# Substitutions in a nanobody against a NYN domain protein

The target was a NYN domain-containing protein from Nocardioides cavernae, possibly just one domain of it. The site was a helical face flanked by strands and loops, mixing glutamates with hydrophobic side chains.

Target sequence: MSAAPVVTLDAPEDPVPLPGGPRATAQQHDVIGSVGPITALLWDLDNVTTKWRHLPELVAVLGEFAGPHAPKIAAGRRSTARRWAPLLNECGFETHSGGRSKSGADRQLLVRARQLHRSGVHRFLLASNDGDLARVAKLGELHVVTLDRRHVSQRLVGCASSIVVLRPIPALAHPESAAWTLGDVTPHA

Starting nanobody: QVQLVESGGGLVQAGGSLRLSCAASGSIFRRLALGWYRQAPGKQREVVATSNTAGITPYADSVKGRFTISRDNDKNTVDLQMNNLKPEDTADYYCRALEIIEFLNLETYWGQGTQVTVSS

Here is the predicted structure of the unmutated complex.
């Protein structure tokens, strides 16, 4: 059998999410019964975020935007991921800690995106402005979700099929309401 | 066009209960993500509870254990049972629906609101 030593230099293929939430896989979702392409949501928690009191609304909107059967992956620095994992897990997100750095969170999102791609996912909603995540476009159709188009890196602008800007909905007489709605959809910058 | 009509608001003593109801029409009800929001005078509107299209019902921390959201797909209603009410729960309560019409096309609909006043 095998006699040669095995040298493993990379992180595990299956990152372990924070406990208490779902593991988003094609096996947990009925991808055969879906209408249209299967879409996965990738959320960079430290990059696309809002004031803490408004975060639950952003979670709800992003979750519905992806769809009820979509794999939903969130990642952030340890402190961010731990703080929001109870809410995210409850809302059907697989939540990951990237440790103490933002690059760790980006790596978690990329690993999971590749795994989901191998499972048949070819359309991605990316909630991030970070150009390092432009590599997701190699795995499928990429749609960027942001709160401010000016923050979206030029690398993402160059490869995204669309950029979706989420804006607060004007309140019924109180323009400072925390409601969210779909903003401008730009097919390509 | 989705239409939302709230009912059930009113005046209640602290420690009491109320049940709010929201009737939805104009779309396939089970495809709506529904929620209850509230806005107290001088404050921003905030989420109270939601019922998403996957059947998940998250609650604001301030109402967990006291409020229950439920939907009835046969009657096209989403209700909010509010128990052990406190003066801090005094607000206008709004029903909201999110409808995904197609990929990247989301519409948001609001009801007119119903007033809840909790006296001490």
């Amino acid at each position: 059998m095998s006699a040669a030593p095995v040298v493993t230099l990379d992180a595990p293929e299956d990152p372990v999410p924070l406990p208490g939430g779902p593991r988003a896989t094609a096996q947990q979702h009925d991808v055969i019964g879906s209408v249209g392409p299967i879409t996965a949501l990738l959320w960079d928690l430290d990059n696309v975020t809002t004031k803490w009191r408004h975060l639950p609304e952003l979670v709800a909107v992003l979750g519905e935007f992806a769809g009820p059967h979509a794999p939903k992956i969130a990642a952030g620095r340890r402190s961010t991921a731990r703080r929001w994992a109870p809410l995210l897990n409850e809302c059907g997100f697989e939540t990951h800690s990237g440790g103490r750095s933002k690059s760790g969170a980006d790596r978690q999102l990329l690993v999971r995106a590749r795994q989901l791609h191998r499972s048949g996912v070819h359309r991605f909603l990316l909630a991030s402005n970070d150009g390092d995540l432009a590599r997701v476009a190699k795995l499928g159709e990429l749609h960027v979700v942001t709160l401010d188009r000016r923050h979206v890196s030029q690398r993402l602008v160059g490869c995204a099929s669309s950029i979706v800007v989420l804006r607060p909905i004007p309140a019924l007489a109180h323009p400072e309401s925390a409601a969210w709605t779909l903003g401008d959809v730009t097919p390509h910058a | 066009q989705v239409q939302l009509v709230e009912s059930g608001g009113g005046l209640v003593q602290a420690g009491g209960s109320l049940r709010l109801s929201c009737a939805a029409s104009g779309s396939i009800f089970r495809r709506l993500a529904l929620g209850w929001y509230r806005q107290a005078p001088g404050k921003q509107r905030e989420v109270v509870a939601t019922s998403n299209t996957a059947g998940i019902t998250p609650y604001a921390d301030s109402v967990k254990g006291r409020f229950t959201i439920s939907r009835d797909n046969d009657k096209n209603t989403v209700d909010l049972q509010m128990n052990n009410l406190k003066p801090e729960d005094t607000a206008d309560y709004y029903c909201r629906a999110l409808e995904i019409i197609e990929f990247l096309n989301l519409e948001t609909y609001w009801g007119q609101g119903t007033q809840v006043t909790v006296s001490s």

Nothing here was measured: all structures were computed, and binding changes reflect predictions for each modelled interface. Numbering runs sequentially along each chain, without an antibody scheme. Each mutant was made from the best design so far, called the parent.

## Asn52Leu and Thr108Tyr

The Asn52Leu/Thr108Tyr variant probably bound more strongly, in the prediction, and became the parent. In CDR2, Asn52 had only grazed the target's Glu64, whereas leucine packed against target Ala60. In CDR3, Thr108 had rested on target Ile169; tyrosine hydrogen-bonded to target Glu57 and Trp180 and packed against both and Val61.

Both new side chains plausibly covered more nonpolar surface, but their contributions could not be separated. The pose also shifted, costing the binder's Gln39 and Trp110 their contacts with target His174 and Ala179.

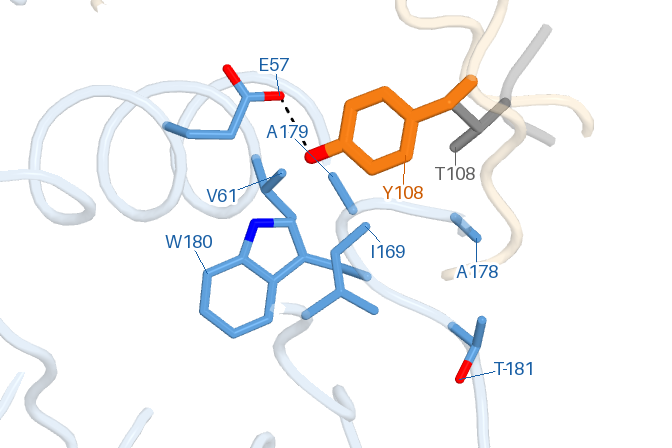
Thr108Tyr, with the old side chain gray, the new one orange, and target residues including Glu57, Val61 and Trp180 blue. Throughout, dashed lines are the polar contacts of just the one model drawn; some don't hold up in repeat predictions, and the text doesn't count them.

## Ala33Ser, Ile100Ala and Leu106Asn

With these substitutions in place, the target was predicted to be engaged far worse than by the parent. No reliable pose emerged. Previously, Ala33 in CDR1 had packed on target Glu64, while in CDR3 Ile100 had met target Glu64 and Phe65, and Leu106 had met Phe65 and Trp180. Making this cluster smaller and more polar may have weakened its hydrophobic packing.

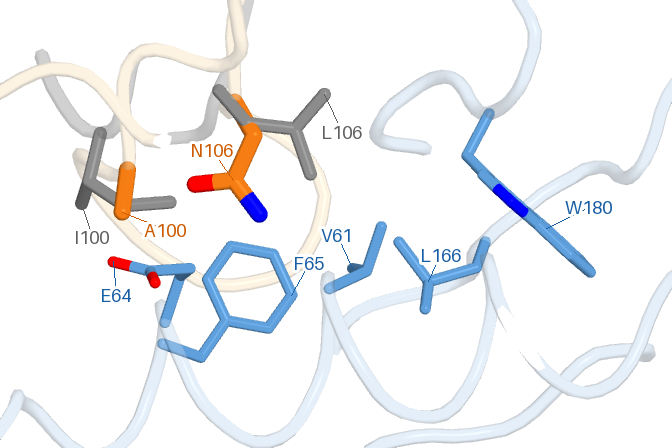
Leu106Asn and Ile100Ala laid onto the parent's pose, near target Glu64, Phe65 and Trp180.

## Thr57Leu, Arg96Ser and Asn105Gly

Grafting this trio onto the parent greatly loosened its predicted grip, leaving the complex unresolved. Thr57 in CDR2 had brushed target Glu90. In CDR3, Arg96 had formed a salt bridge with target Glu57, and Asn105 had packed on target Leu182. Serine cannot supply that charge pairing, a plausible cost, though none of these substitutions was tested alone.

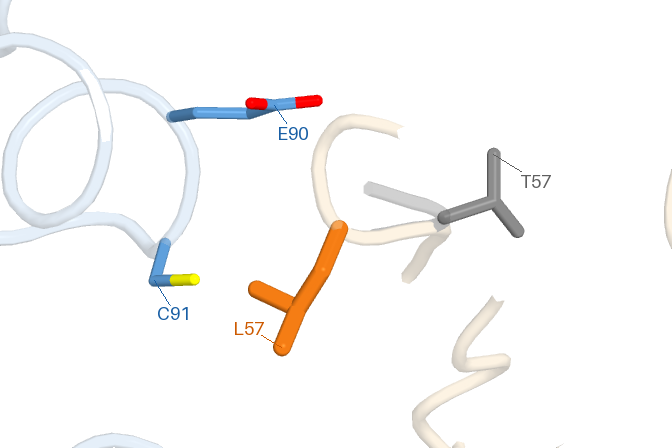
Thr57Leu laid onto the parent's pose, beside target Glu90 and Cys91.

## Ile56Ser

Ile56Ser was predicted to enhance affinity and was carried forward. This CDR2 isoleucine had packed on target Cys91; serine instead hydrogen-bonded to the backbone of target Glu90. A small hydroxyl may suit this spot because backbone groups near a helix end often lack partners. The binder's Leu52 picked up Cys91, while its Gln44 and Leu104 lost target Arg53 and Phe65, respectively.

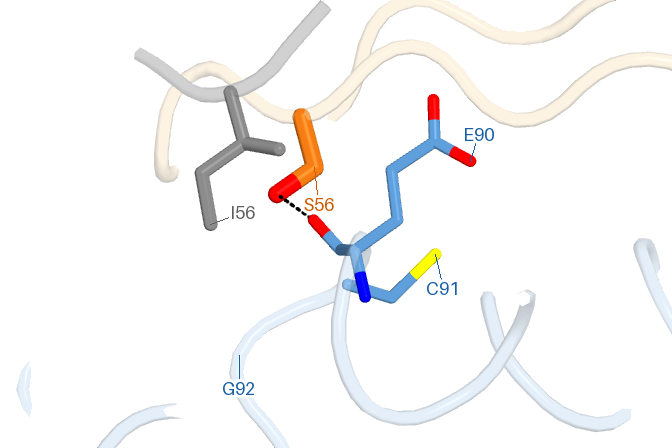
Ile56Ser beside target Glu90, Cys91 and Gly92.

## Arg30Val, Leu52Phe and Leu104Met

These substitutions severely compromised predicted affinity, and the binder could not be placed with confidence. Arg30 in CDR1 had made no lasting contact. Leu52 had packed on target Ala60 and Cys91, and Leu104 in CDR3 on target His143 and Val164. A bulky ring or flexible methionine may have fitted less well than leucine.

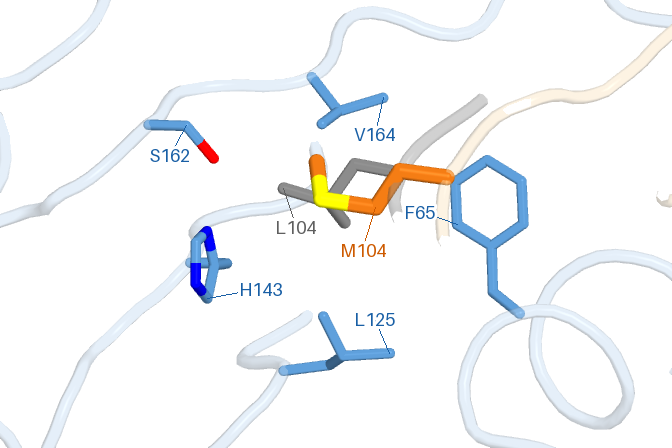
Leu104Met with target residues including His143 and Val164.

## Leu106Ala

Computationally, the binder carrying Leu106Ala bound comparably to the parent, which was retained. Alanine still touched target Phe65 and Leu182, suggesting that leucine's extra carbons added little. The binder's Tyr108 stopped packing on target Glu57 without evident cost.

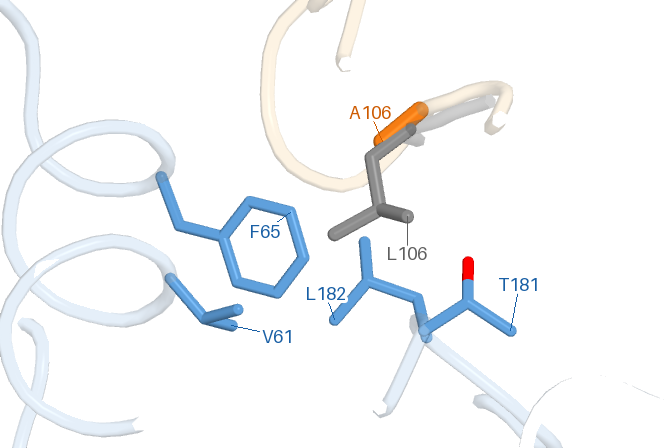
Leu106Ala near target Phe65 and Leu182.

## Pro58Arg and Leu98Pro

The Pro58Arg/Leu98Pro variant was predicted to bind less strongly. It adopted a different pose. Pro58 in CDR2 had packed on target Cys91, but arginine merely skimmed target Ser177. Leu98 in CDR3 had covered target Val61 and Glu64, while proline held no persistent contact. Proline also restricts the backbone and removes its amide hydrogen, which may have reshaped the loop.

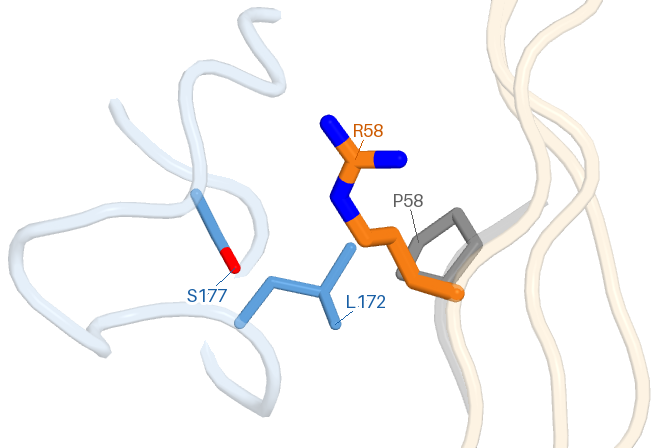
Pro58Arg near target Leu172 and Ser177, with the parent laid onto the new pose.

## Arg30Ser, Phe103Leu and Tyr108Val

With these three in place, modelled engagement was worse than the parent's. Position 30 stayed clear of the target. In CDR3, Phe103 had packed on target Arg123 and His143, but leucine kept only Arg123. Tyr108 had hydrogen-bonded to target Glu57 and the Trp180 backbone and packed on both residues and Val61; valine scarcely reached Trp180. The pose shifted and the binder's Ile100 left target Phe65. Losing both rings probably left too little packing surface.

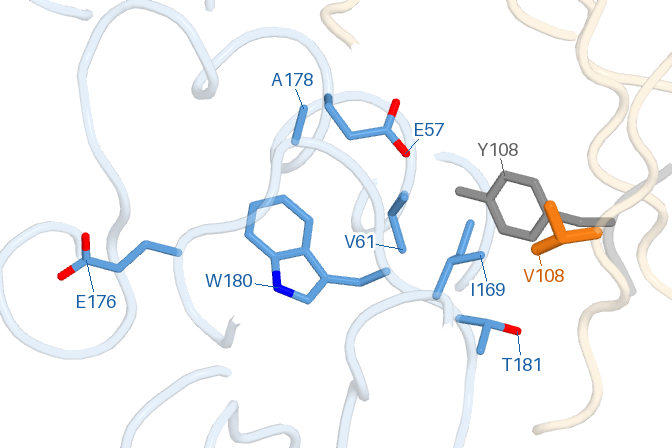
Tyr108Val near target Glu57, Val61 and Trp180.

## Phe103Leu

Introducing Phe103Leu alone greatly weakened the predicted grip. Again leucine kept target Arg123 but lost His143, and the binder's Ile100 left target Phe65, although its Leu104 gained that contact. A flat ring apparently spanned these strand residues better than a branched chain. The contacts did not explain why this mutant fared worse than the preceding triple.

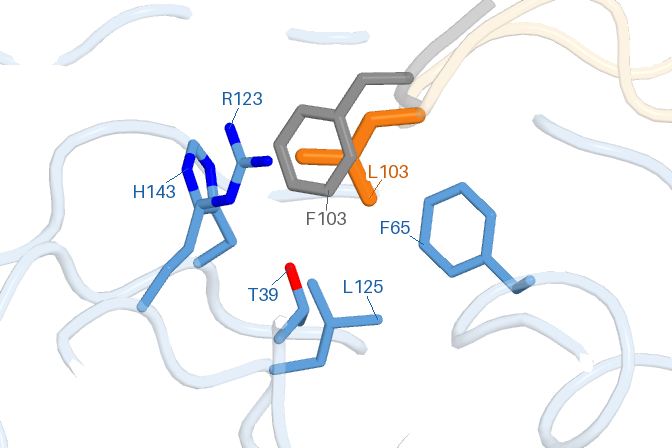
Phe103Leu with target Phe65, Arg123 and His143.

## Arg31Lys, Leu34Val and Leu106Ala

This combination was predicted to enhance affinity and became the parent. Neither CDR1 position, 31 or 34, held a steady target contact before or after. Ala106 kept target Phe65 but lost Leu182. The binder's Phe103 gained target Thr39, while its Leu52 lost Cys91, Leu98 lost Val61, and Tyr108 lost its hydrogen bond to Glu57.

These contacts did not explain the gain. Since Leu106Ala alone had been neutral, the CDR1 substitutions may have acted indirectly, perhaps together with it.

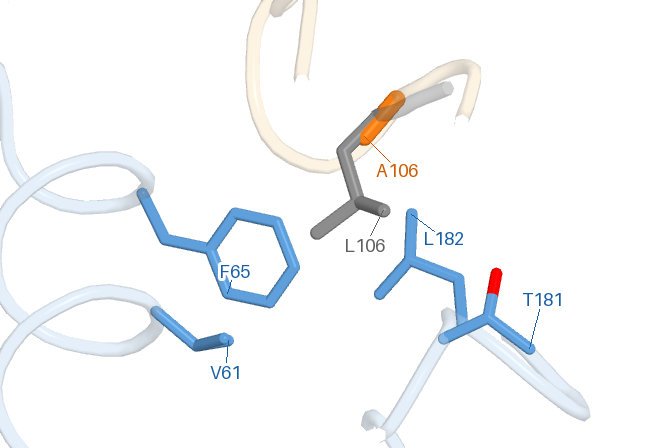
Leu106Ala with target Val61, Phe65, Thr181 and Leu182.

## Thr53Met

Thr53Met sharply compromised predicted affinity. This CDR2 threonine had hydrogen-bonded to target Glu64 through both backbone and side chain. Methionine kept the backbone bond and packing and added contact with target Pro68, but had no hydroxyl to offer the carboxylate. The extra packing apparently could not replace that bond. The binder's Phe103 also lost target Thr39.

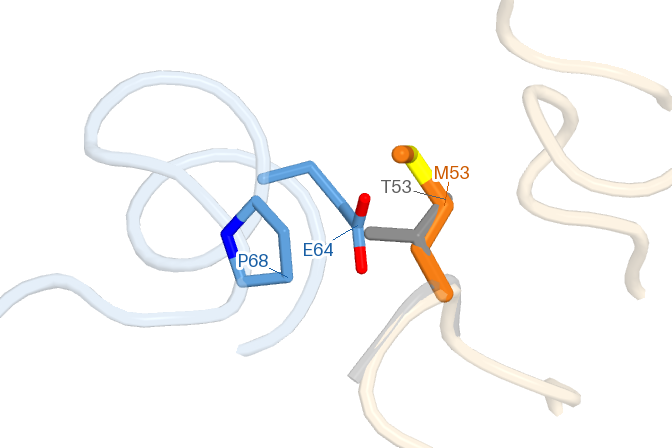
Thr53Met beside target Glu64 and Pro68.

## Ile100Ala, Leu104Asp and Tyr108His

Computationally, this mutant bound very unfavorably compared with the parent. No trustworthy arrangement was found. Ile100 had packed on target Glu64 and Phe65, Leu104 on target His143 and Val164, and Tyr108 on target Trp180 and Thr181, with a hydrogen bond to the Trp180 backbone. Shortened side chains and a charge beside Val164 were plausible, but unseparated, causes.

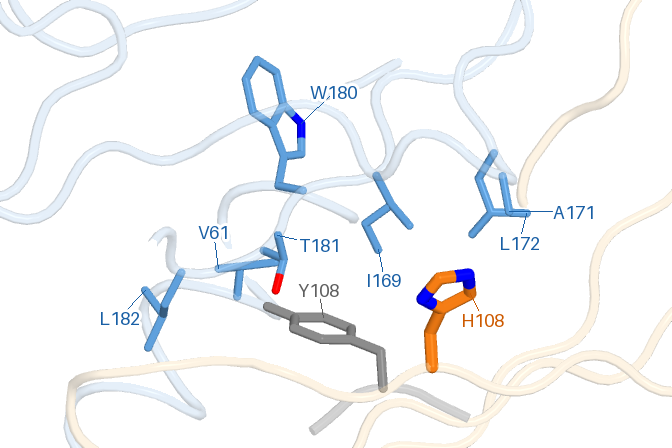
Tyr108His with target residues including Trp180 and Thr181.

## Ala54Leu

The Ala54Leu variant was expected to bind less strongly. Alanine in CDR2 had touched target Pro68, and leucine also reached His69. The binder's Leu52 regained target Cys91, but its framework Lys64 lost a salt bridge to target Glu90. The added bulk may have nudged the binder enough to break that pairing.

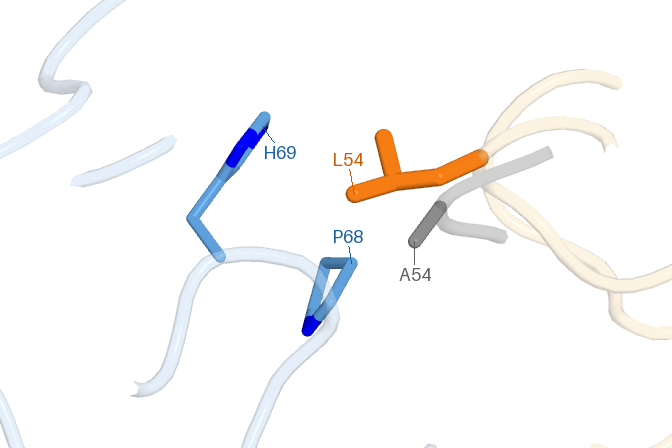
Ala54Leu beside target Pro68 and His69.

## Ser56Leu and Leu104Pro

With this pair in place, predicted engagement was far worse than the parent's. Leu56 kept target Cys91 but lost serine's hydrogen bond to the Glu90 backbone. Pro104 kept target Val164 and traded His143 for Val185. Packing rearranged elsewhere too, with the binder's Phe103 exchanging target Thr39 for Phe65 and Leu125. The result agreed with the earlier preference for serine over isoleucine, though proline could also have distorted CDR3.

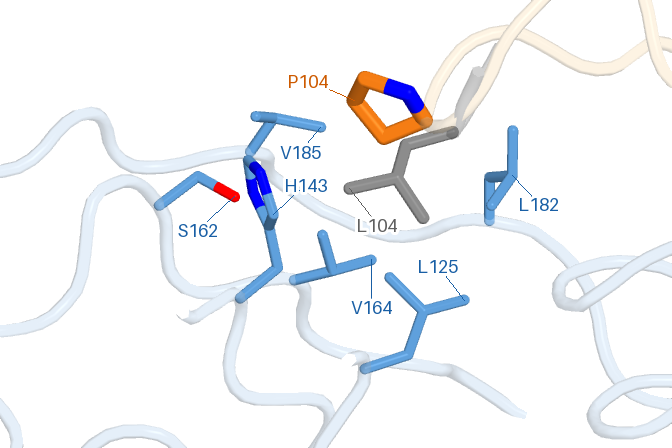
Leu104Pro near target His143, Val164 and Val185.

## Leu52Phe, Phe103Leu and Tyr108Val

Grafting these onto the parent greatly loosened its modelled grip, and no dependable pose remained. Leu52 had met target Ala60; Phe103, target Thr39, Arg123 and His143; and Tyr108, target Trp180 and Thr181. Phe103Leu had been costly alone in an earlier parent, so it may have accounted for much of the loss.

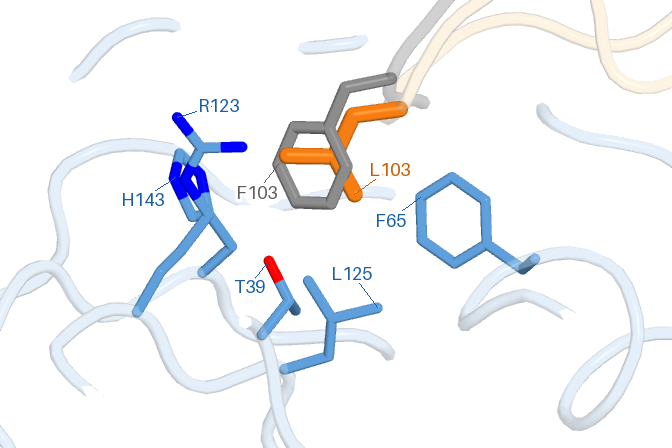
Phe103Leu with target residues including Thr39, Arg123 and His143.

## The best design and what the target wants

The best design carried Arg31Lys, Leu34Val, Asn52Leu, Ile56Ser, Leu106Ala and Thr108Tyr. It was predicted to bind far better than the start, with a confidently modelled interface.

Final nanobody: QVQLVESGGGLVQAGGSLRLSCAASGSIFRKLAVGWYRQAPGKQREVVATSLTAGSTPYADSVKGRFTISRDNDKNTVDLQMNNLKPEDTADYYCRALEIIEFLNAEYYWGQGTQVTVSS

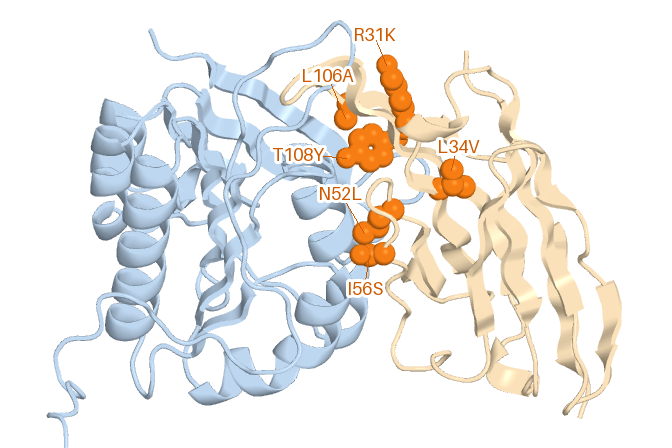
The final complex, with the target pale blue, the binder pale orange, and side chains differing from the start as orange spheres.

The clearest lessons came from single substitutions. In the binder's CDR2, the predictions favored Thr53 for hydrogen bonding to target Glu64, Ser56 for the target's Glu90 backbone, and a small Ala54 beside target Pro68. In CDR3, they favored an aromatic Phe103 across target Arg123 and His143, while position 106 accepted leucine or alanine.

More tentatively, combined substitutions supported the binder's Leu52 against target Ala60, Tyr108 against Trp180, and hydrophobic Leu98, Ile100 and Leu104 over Glu64, Phe65 and Val164. The binder's Arg96 and Lys64 supplied positive partners for target Glu57 and Glu90.

The predictions argued against replacing the CDR2 hydroxyls with hydrophobic chains, enlarging position 54 or giving up the ring at 103. Prolines at 98 or 104, and a charge at 104, appeared only in mutants predicted to bind worse.